The target is the pilus biosynthesis protein PilZ from Pseudoalteromonadaceae: MQELLVDIEDQDELYRSYMPFLKSGGIFIKTNTRFDMGAAVSLRIMLPDALEEEEATGKVVWITPQGAQNSNPPGIGVSFDTEFELLNDKIVKLLGTALNHDKPTYTM

The starting binder is an 80-residue minibinder: SFSKEEKEKVKNFAIEMVKFILKEKDEEQKKKAKEIIKEEFDISDEEVEELISMQDPEERGNFLVEKAEILKKRIKENFQ

The predicted pose of the binder on its target:
């Protein structure tokens, strides 16, 4: 299982990374590392203004390859395993009403 | 219920996942993509095959949006 370090600097980056339509939530991670669909990954996530990393596991559900549309960086979308509902709830709380905005994200 | 923006993200997800399945030559990767759709949207094997068989991307998107809304409502009712 490959481990990914994810540093999310601010709420705007969190909004662009967050995938709210997934059953247990998920995030897009910018990376040039190749992954297979469904690959299991572990995550160490530094949320905005956090003092400690969050740990999670999940699976790859989305792949943006190199050379995709110019506005979207290469990377993967990771769906959180169901046991990480507390992490998902924390992200939802950090975003608040931003979840209702119509701005583009990394997985448009 | 989902916002307009959330519906568009689900539609885009449906379009791109079906494109992945149709282009992928590795049968194990196809199977994993199909299982992802089943698990994330709580639909059957038959419903995944129905989704893949649709030729109109808008129809694919609307199908999966409907399933996602049903799932979200079901989850909400189970916590009341």
């Amino acid at each position: 299982m490959q481990e990914l370090l994810v540093d999310i600097e601010d709420q705007d980056e969190l909004y662009r990374s967050y995938m709210p339509f997934l059953k247990s939530g998920g995030i897009f991670i910018k990376t040039n590392t190749r992954f297979d669909m469904g690959a299991a990954v572990s995550l160490r996530i530094m949320l905005p203004d956090a003092l400690e990393e969050e740990e999670a596991t999940g699976k790859v559900v989305w792949i943006t390859p190199q050379g995709a549309q110019n506005s979207n960086p290469p990377g993967i979308g990771v769906s959180f395993d169901t046991e990480f509902e507390l992490l998902n709830d924390k992200i939802v709380k950090l975003l608040g009403t931003a979840l209702n905005h119509d701005k583009p994200t990394y997985t448009m | 219920s989902f916002s307009k923006e959330e519906k568009e993200k689900v539609k885009n997800f449906a379009i791109e996942m079906v494109k992945f399945i149709l282009k992928e030559k590795d049968e194990e990767q196809k199977k994993k993509a199909k299982e992802i759709i089943k698990e994330e949207f709580d639909i059957s094997d038959e419903e995944v095959e129905e989704l893949i068989s649709m030729q109109d991307p808008e129809e694919r998107g609307n199908f999966l949006v409907e399933k996602a809304e049903i799932l979200k409502k079901r989850i909400k009712e189970n916590f009341q």

The site on PilZ spans strand residues Lys59 to Ile63 and Ser79, loops around Phe21 and Met37, helical Tyr15 and the C-terminal tail. The binder meets it mainly through helices 1 and 2. All structures and binding effects here are computed predictions, not measurements. Each design mutates the reference, the best binder so far, which is initially the starting sequence.

What does K9G, in helix 1, do?

It is predicted to improve binding and becomes the reference. Lys9 lay against the target's Phe21 and Thr105, whereas glycine only grazes Phe21 and Met108. The binder's Glu5 leaves the like-charged target Asp102 and gains a hydrogen bond to Tyr15, while its Phe13 reaches target Val61. Removing the long side chain may let the helix settle more favorably.

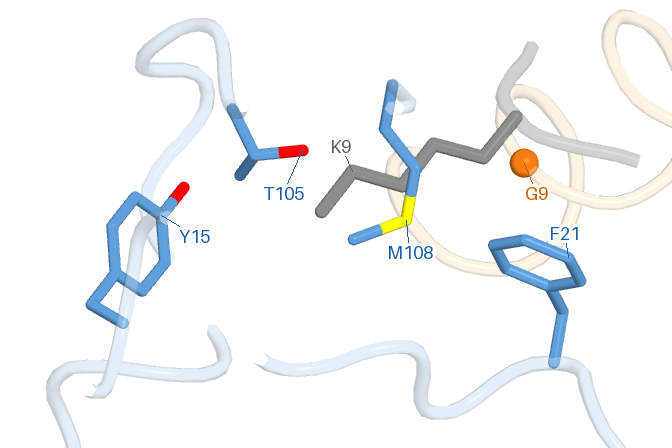
K9G, with the old side chain in gray, the new one in orange, and target Tyr15, Phe21, Thr105 and Met108 in blue. The close-ups each come from a single predicted structure, whose polar contacts are dashed; some don't hold up in repeat predictions, and the text doesn't count them.

How does E40D/F79Y, in helix 2 and a terminal loop, compare?

This design is a poorer predicted binder. Like Glu40, Asp40 keeps a salt bridge to target Lys59 and hydrogen bonds to Ser79 and the Lys23 backbone. Tyr79 adds a hydrogen bond to target Glu85, which phenylalanine only brushed. However, the binder's Glu5 and Gln29 lose their hydrogen bonds, perhaps because the shorter acid shifts the fit, though either mutation could be responsible.

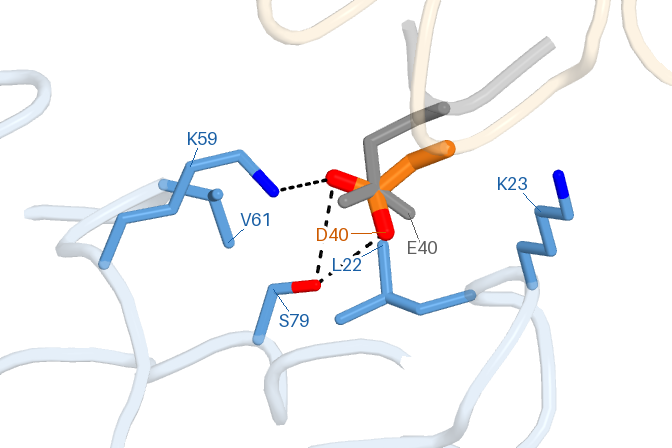
E40D beside target Leu22, Lys23, Lys59 and Ser79.

What happens with F20Y in helix 1?

Predicted binding is essentially unchanged, and the reference stays. Either ring rests on target Met37, so the hydroxyl appears tolerated. A new salt bridge from the binder's Lys4 to target Asp102 brings no evident gain.

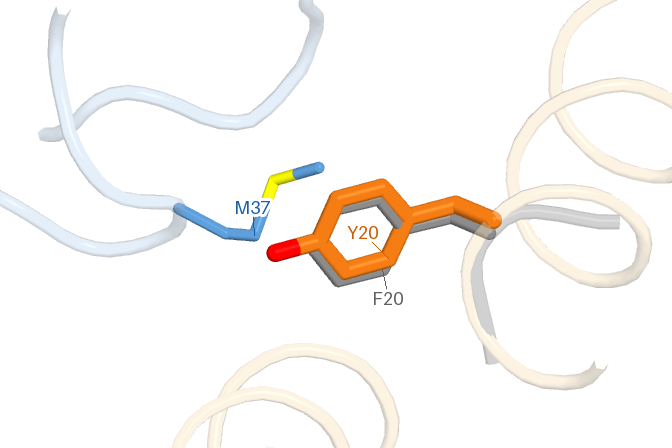
F20Y beside target Met37.

What about F13A/F20W, both in helix 1?

The pair is predicted to impair binding severely, and the binder docks differently. Phe13 touched the target's Phe21, Val61 and Trp62, but alanine retains only Trp62. Trp20 keeps target Met37 and adds Gly38. Losing a large hydrophobic anchor is a plausible cause, although the bulkier Trp20 may contribute.

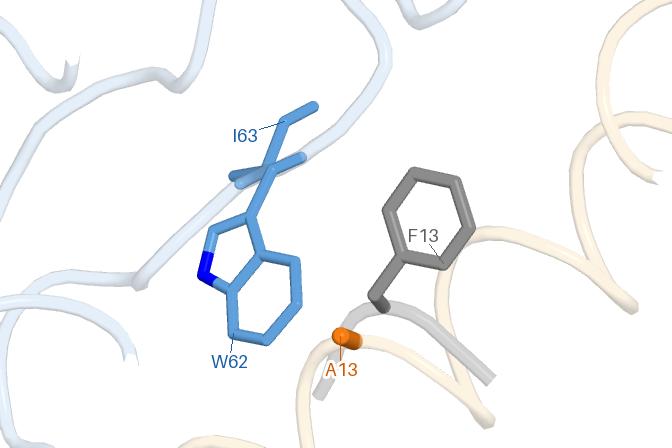
F13A near target Trp62 and Ile63, with the old binder laid onto the new pose.

How does V10W/E40L, spanning helices 1 and 2, fare?

It is a far poorer predicted binder, with no reliable placement on the target. In the reference, Val10 touches target Phe21 and Glu40 bonds with Lys23, Lys59 and Ser79. Tryptophan may crowd the first spot, and leucine cannot make a carboxylate's polar interactions.

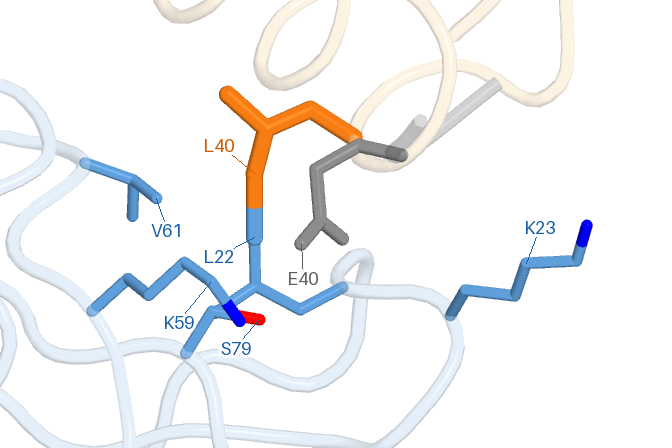
E40L with target Leu22, Lys23, Lys59 and Ser79.

What follows from Q29S/E40Y in helix 2?

Predicted binding falls sharply, and the docking is again uncertain. Gln29 lay against target Asp36 and hydrogen-bonded to the Met37 backbone, which serine may be too short to reach. Tyrosine at 40 offers a hydroxyl but no negative charge for target Lys59.

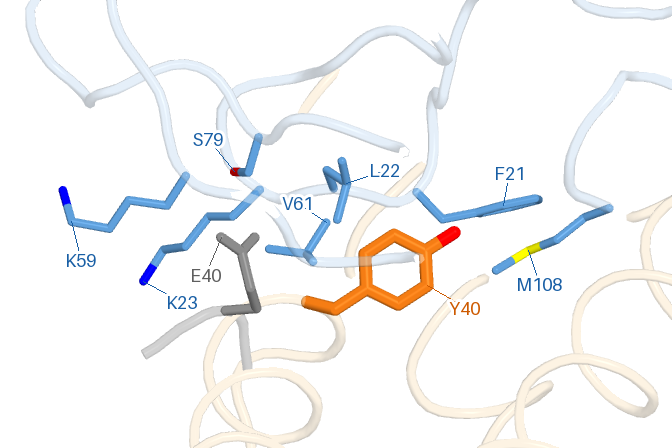
E40Y among target Phe21, Leu22, Lys23, Lys59 and Ser79.

Where does E5W/E40V leave the binder?

These mutations are predicted to impair binding greatly. Trp5 preserves the hydrogen bond to target Tyr15 and spreads onto Pro20, Leu99 and Thr105. Val40 keeps only the contact with target Leu22, losing the salt bridge and hydrogen bonds. The extra surface at position 5 seems not to compensate, and might itself be unfavorable.

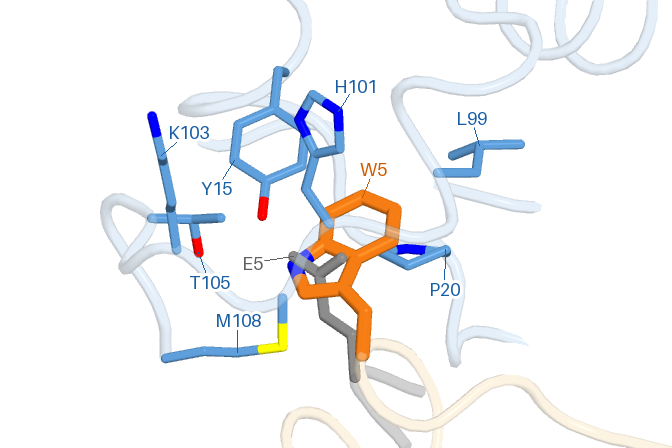
E5W with target Tyr15, Pro20, Leu99, Thr105 and Met108.

What is the effect of F13L/F20V in helix 1?

The design is a poorer predicted binder. Leu13 holds the target's Phe21 and Trp62 but misses Val61, and Val20 loses steady contact with Met37. Both side chains remain hydrophobic, so the loss suggests that reach matters at one or both positions.

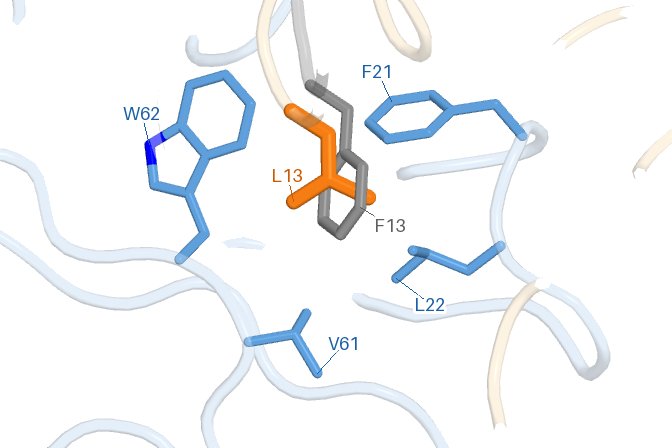
F13L with target Phe21, Leu22, Val61 and Trp62.

How does helix 2 take A33E/F41H?

The pair is predicted to impair binding heavily, leaving no dependable docked structure. Ala33 and Phe41 only skimmed the target's Met37 and Phe21, respectively. Polar replacements could be costly beside these nonpolar residues, or could disturb the binder's own core.

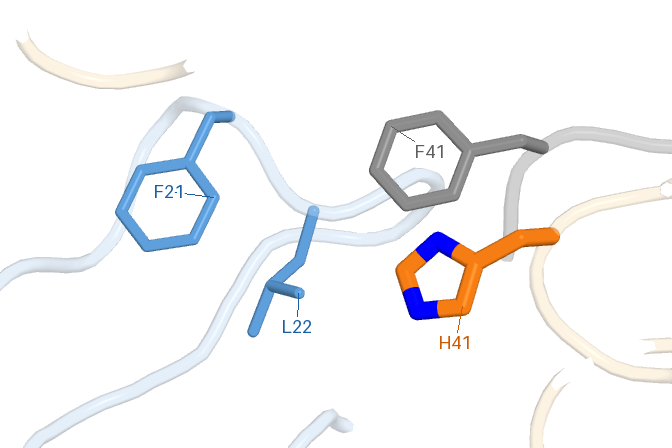
F41H near target Phe21 and Leu22, with the variant laid onto the earlier design's pose.

What does E16F/E40G do?

It gives a much poorer predicted binder. In helix 1, Phe16 extends the glutamate's contact with target Trp62 to Met37 and Ile63. Gly40, however, merely grazes target Lys23. Losing the acid is a recurring suspect, and glycine may also loosen helix 2.

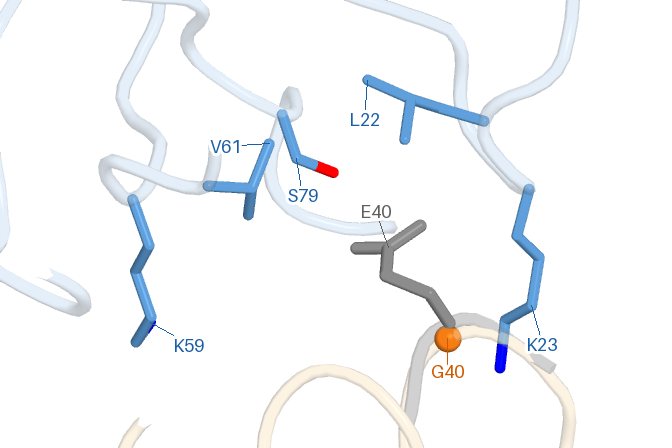
E40G with target Leu22, Lys23, Lys59 and Ser79.

And A33I/F41Y, in helix 2?

This design is predicted to impair binding strongly. Ile33 makes fuller contact with target Met37, and Tyr41 gains a hydrogen bond to the Phe21 backbone, while the binder's Gln29 loses contact with target Asp36. These contacts hardly explain so large a drop; crowding within the binder is one possibility.

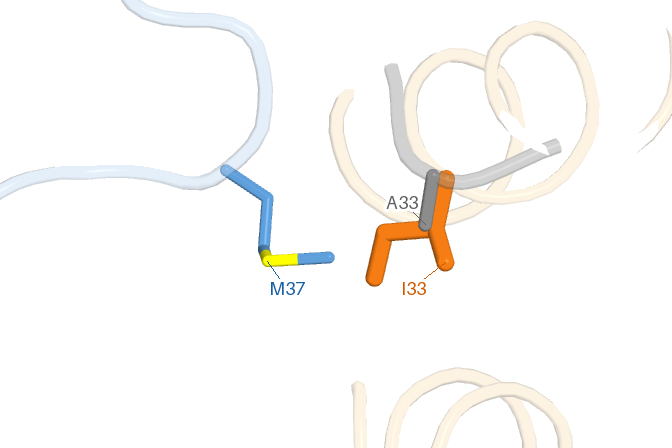
A33I beside target Met37.

How does E39I, also in helix 2, compare?

Predicted binding is about level, so the mutation is not kept. Glu39's salt bridge with target Lys59 gives way to a faint contact with Lys23. That bridge appears dispensable, perhaps because the binder's Glu40 pairs with the same lysine.

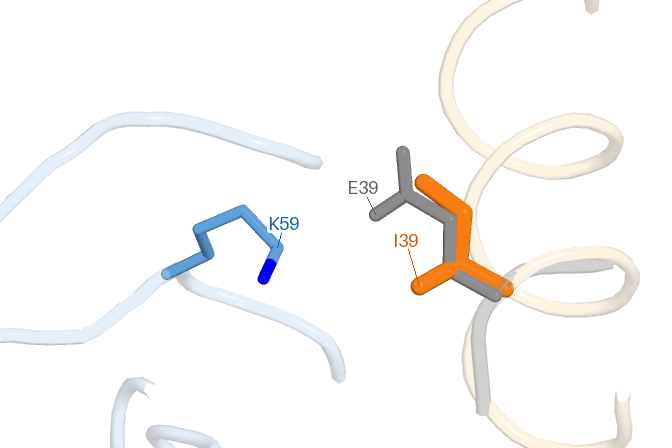
E39I beside target Lys59.

What comes of K4N/E16V in helix 1?

The pair is predicted to improve binding and joins K9G in the reference. Lys4 only brushed target Asp102, and Asn4 has no lasting partner. Val16 lies against target Trp62 as the glutamate did, and the binder's Asn12 now touches that ring too. A compact nonpolar group may suit the indole better than a charge does, but the two mutations' effects cannot be separated.

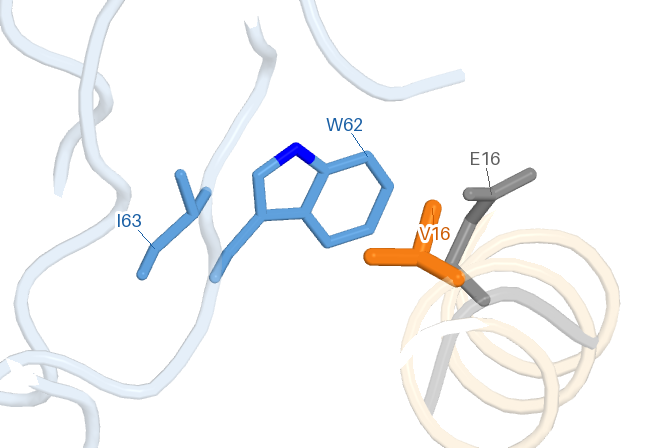
E16V with target Trp62 and Ile63.

What about E8P/K32Q, in helices 1 and 2?

It is a poorer predicted binder. Before and after, position 8 only skims target Met108 and position 32 Met37, with Gln32 also brushing Gly38. The binder's Glu5 loses its hydrogen bond to target Tyr15, and its Phe13 leaves Leu22. Proline lacks the amide hydrogen a helix needs and may distort helix 1.

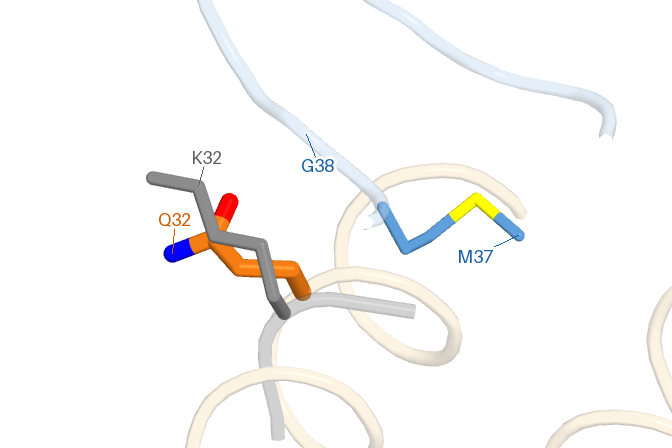
K32Q near target Met37 and Gly38.

How does E5Y/Q29Y fare?

These mutations are predicted to impair binding markedly. Tyr5 abandons the target's Tyr15 and His101 for Thr105 and Met108. Tyr29 hydrogen-bonds to target Asp36 in place of the Met37 backbone. The original polar side chains may position the helices better, though neither mutation is tested alone.

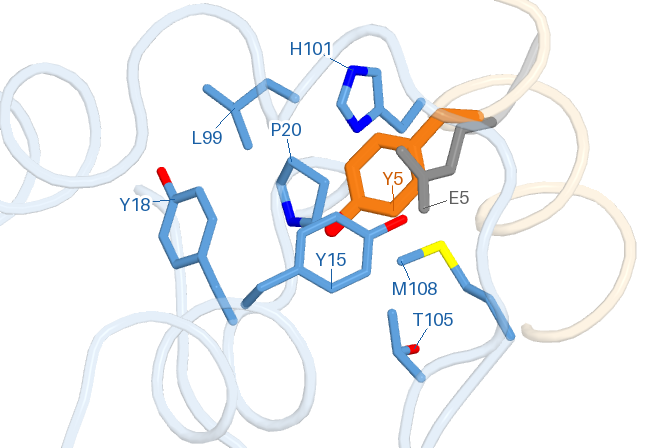
E5Y among target Tyr15, His101, Thr105 and Met108.

What happens with K32W/A33D in helix 2?

The result is a far poorer predicted binder whose placement is unresolved. Both original residues touched target Met37 only lightly. Tryptophan adds bulk there, and aspartate puts a charge beside a nonpolar side chain. Every design that replaces Ala33 fares badly, hinting at limited room, although each carries another mutation.

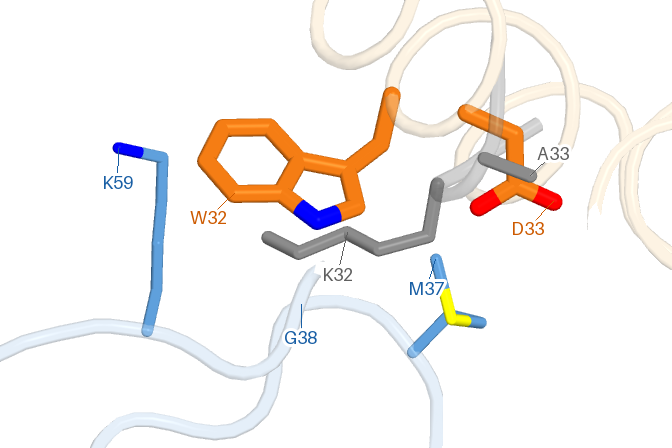
K32W/A33D near target Met37, Gly38 and Lys59.

What does V16W do in helix 1?

It is predicted to impair binding. Trp16 keeps the contact with target Trp62 and reaches Pro65, but the binder's Asn12 loses its own contact with Trp62. This single mutation suggests that a large ring fits here less well than valine.

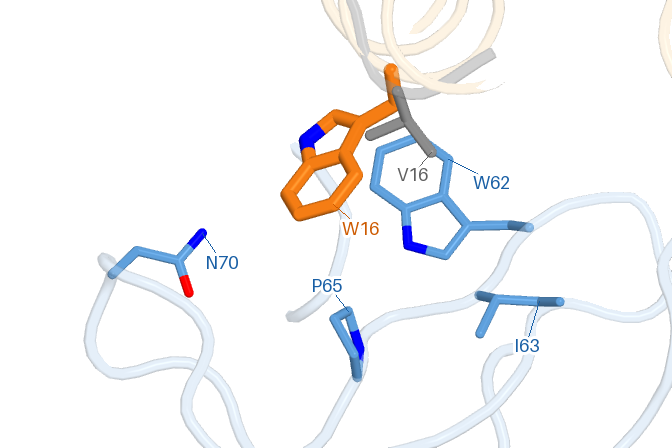
V16W with target Trp62, Ile63 and Pro65.

How does E6V, in helix 1, compare?

Predicted binding hardly changes, and the reference stands. Valine keeps the glutamate's contact with target Pro20 and adds Phe21, so this position appears to tolerate either chemistry.

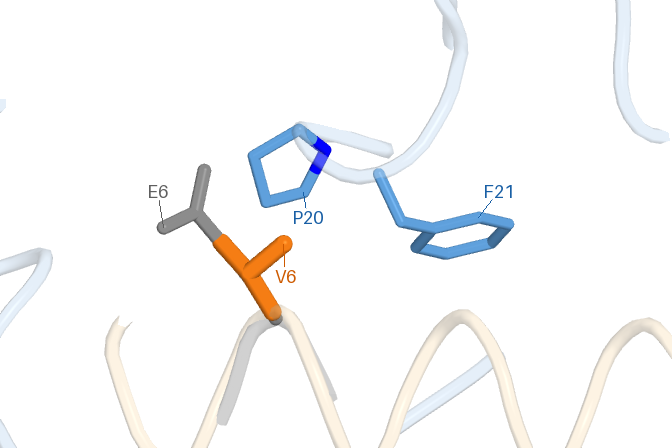
E6V beside target Pro20 and Phe21.

The best design overall carries K4N/K9G/E16V and is a far better predicted binder than the start, with a confidently modelled interface.

Its sequence is: SFSNEEKEGVKNFAIVMVKFILKEKDEEQKKKAKEIIKEEFDISDEEVEELISMQDPEERGNFLVEKAEILKKRIKENFQ

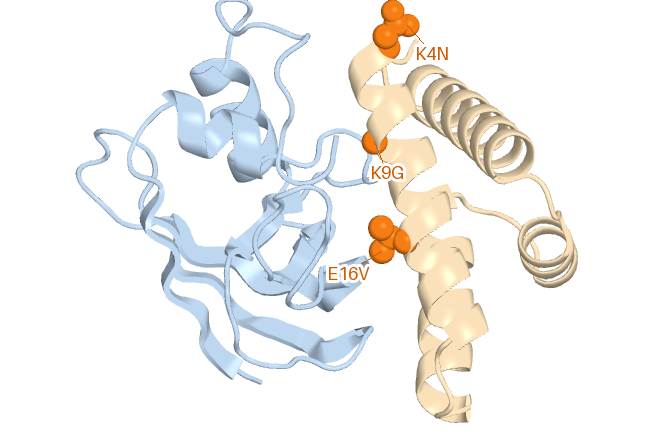
The final complex, with the target in pale blue, the binder in pale orange and the side chains that differ from the start as orange spheres.

For this target, the predictions favor a hydrophobic face on helix 1. The binder's Phe13 spans the target's Phe21, Leu22, Val61 and Trp62, supported by Val10 and Ile36, while Met17 and an aromatic ring at 20 cover target Met37. Glycine is preferred to lysine at binder position 9, and valine to tryptophan at 16.

Around that patch, the predictions favor keeping the binder's Glu40 for target Lys59, Ser79 and the Lys23 backbone, Glu5 for target Tyr15, and Gln29 for the target's Met37 backbone. Binder positions 6 and 39 are more forgiving. The changes to avoid are removing the acid at 40, shrinking Phe13 or Phe20, enlarging Ala33, making Phe41 more polar and putting proline in helix 1, though these warnings all rest on paired mutations.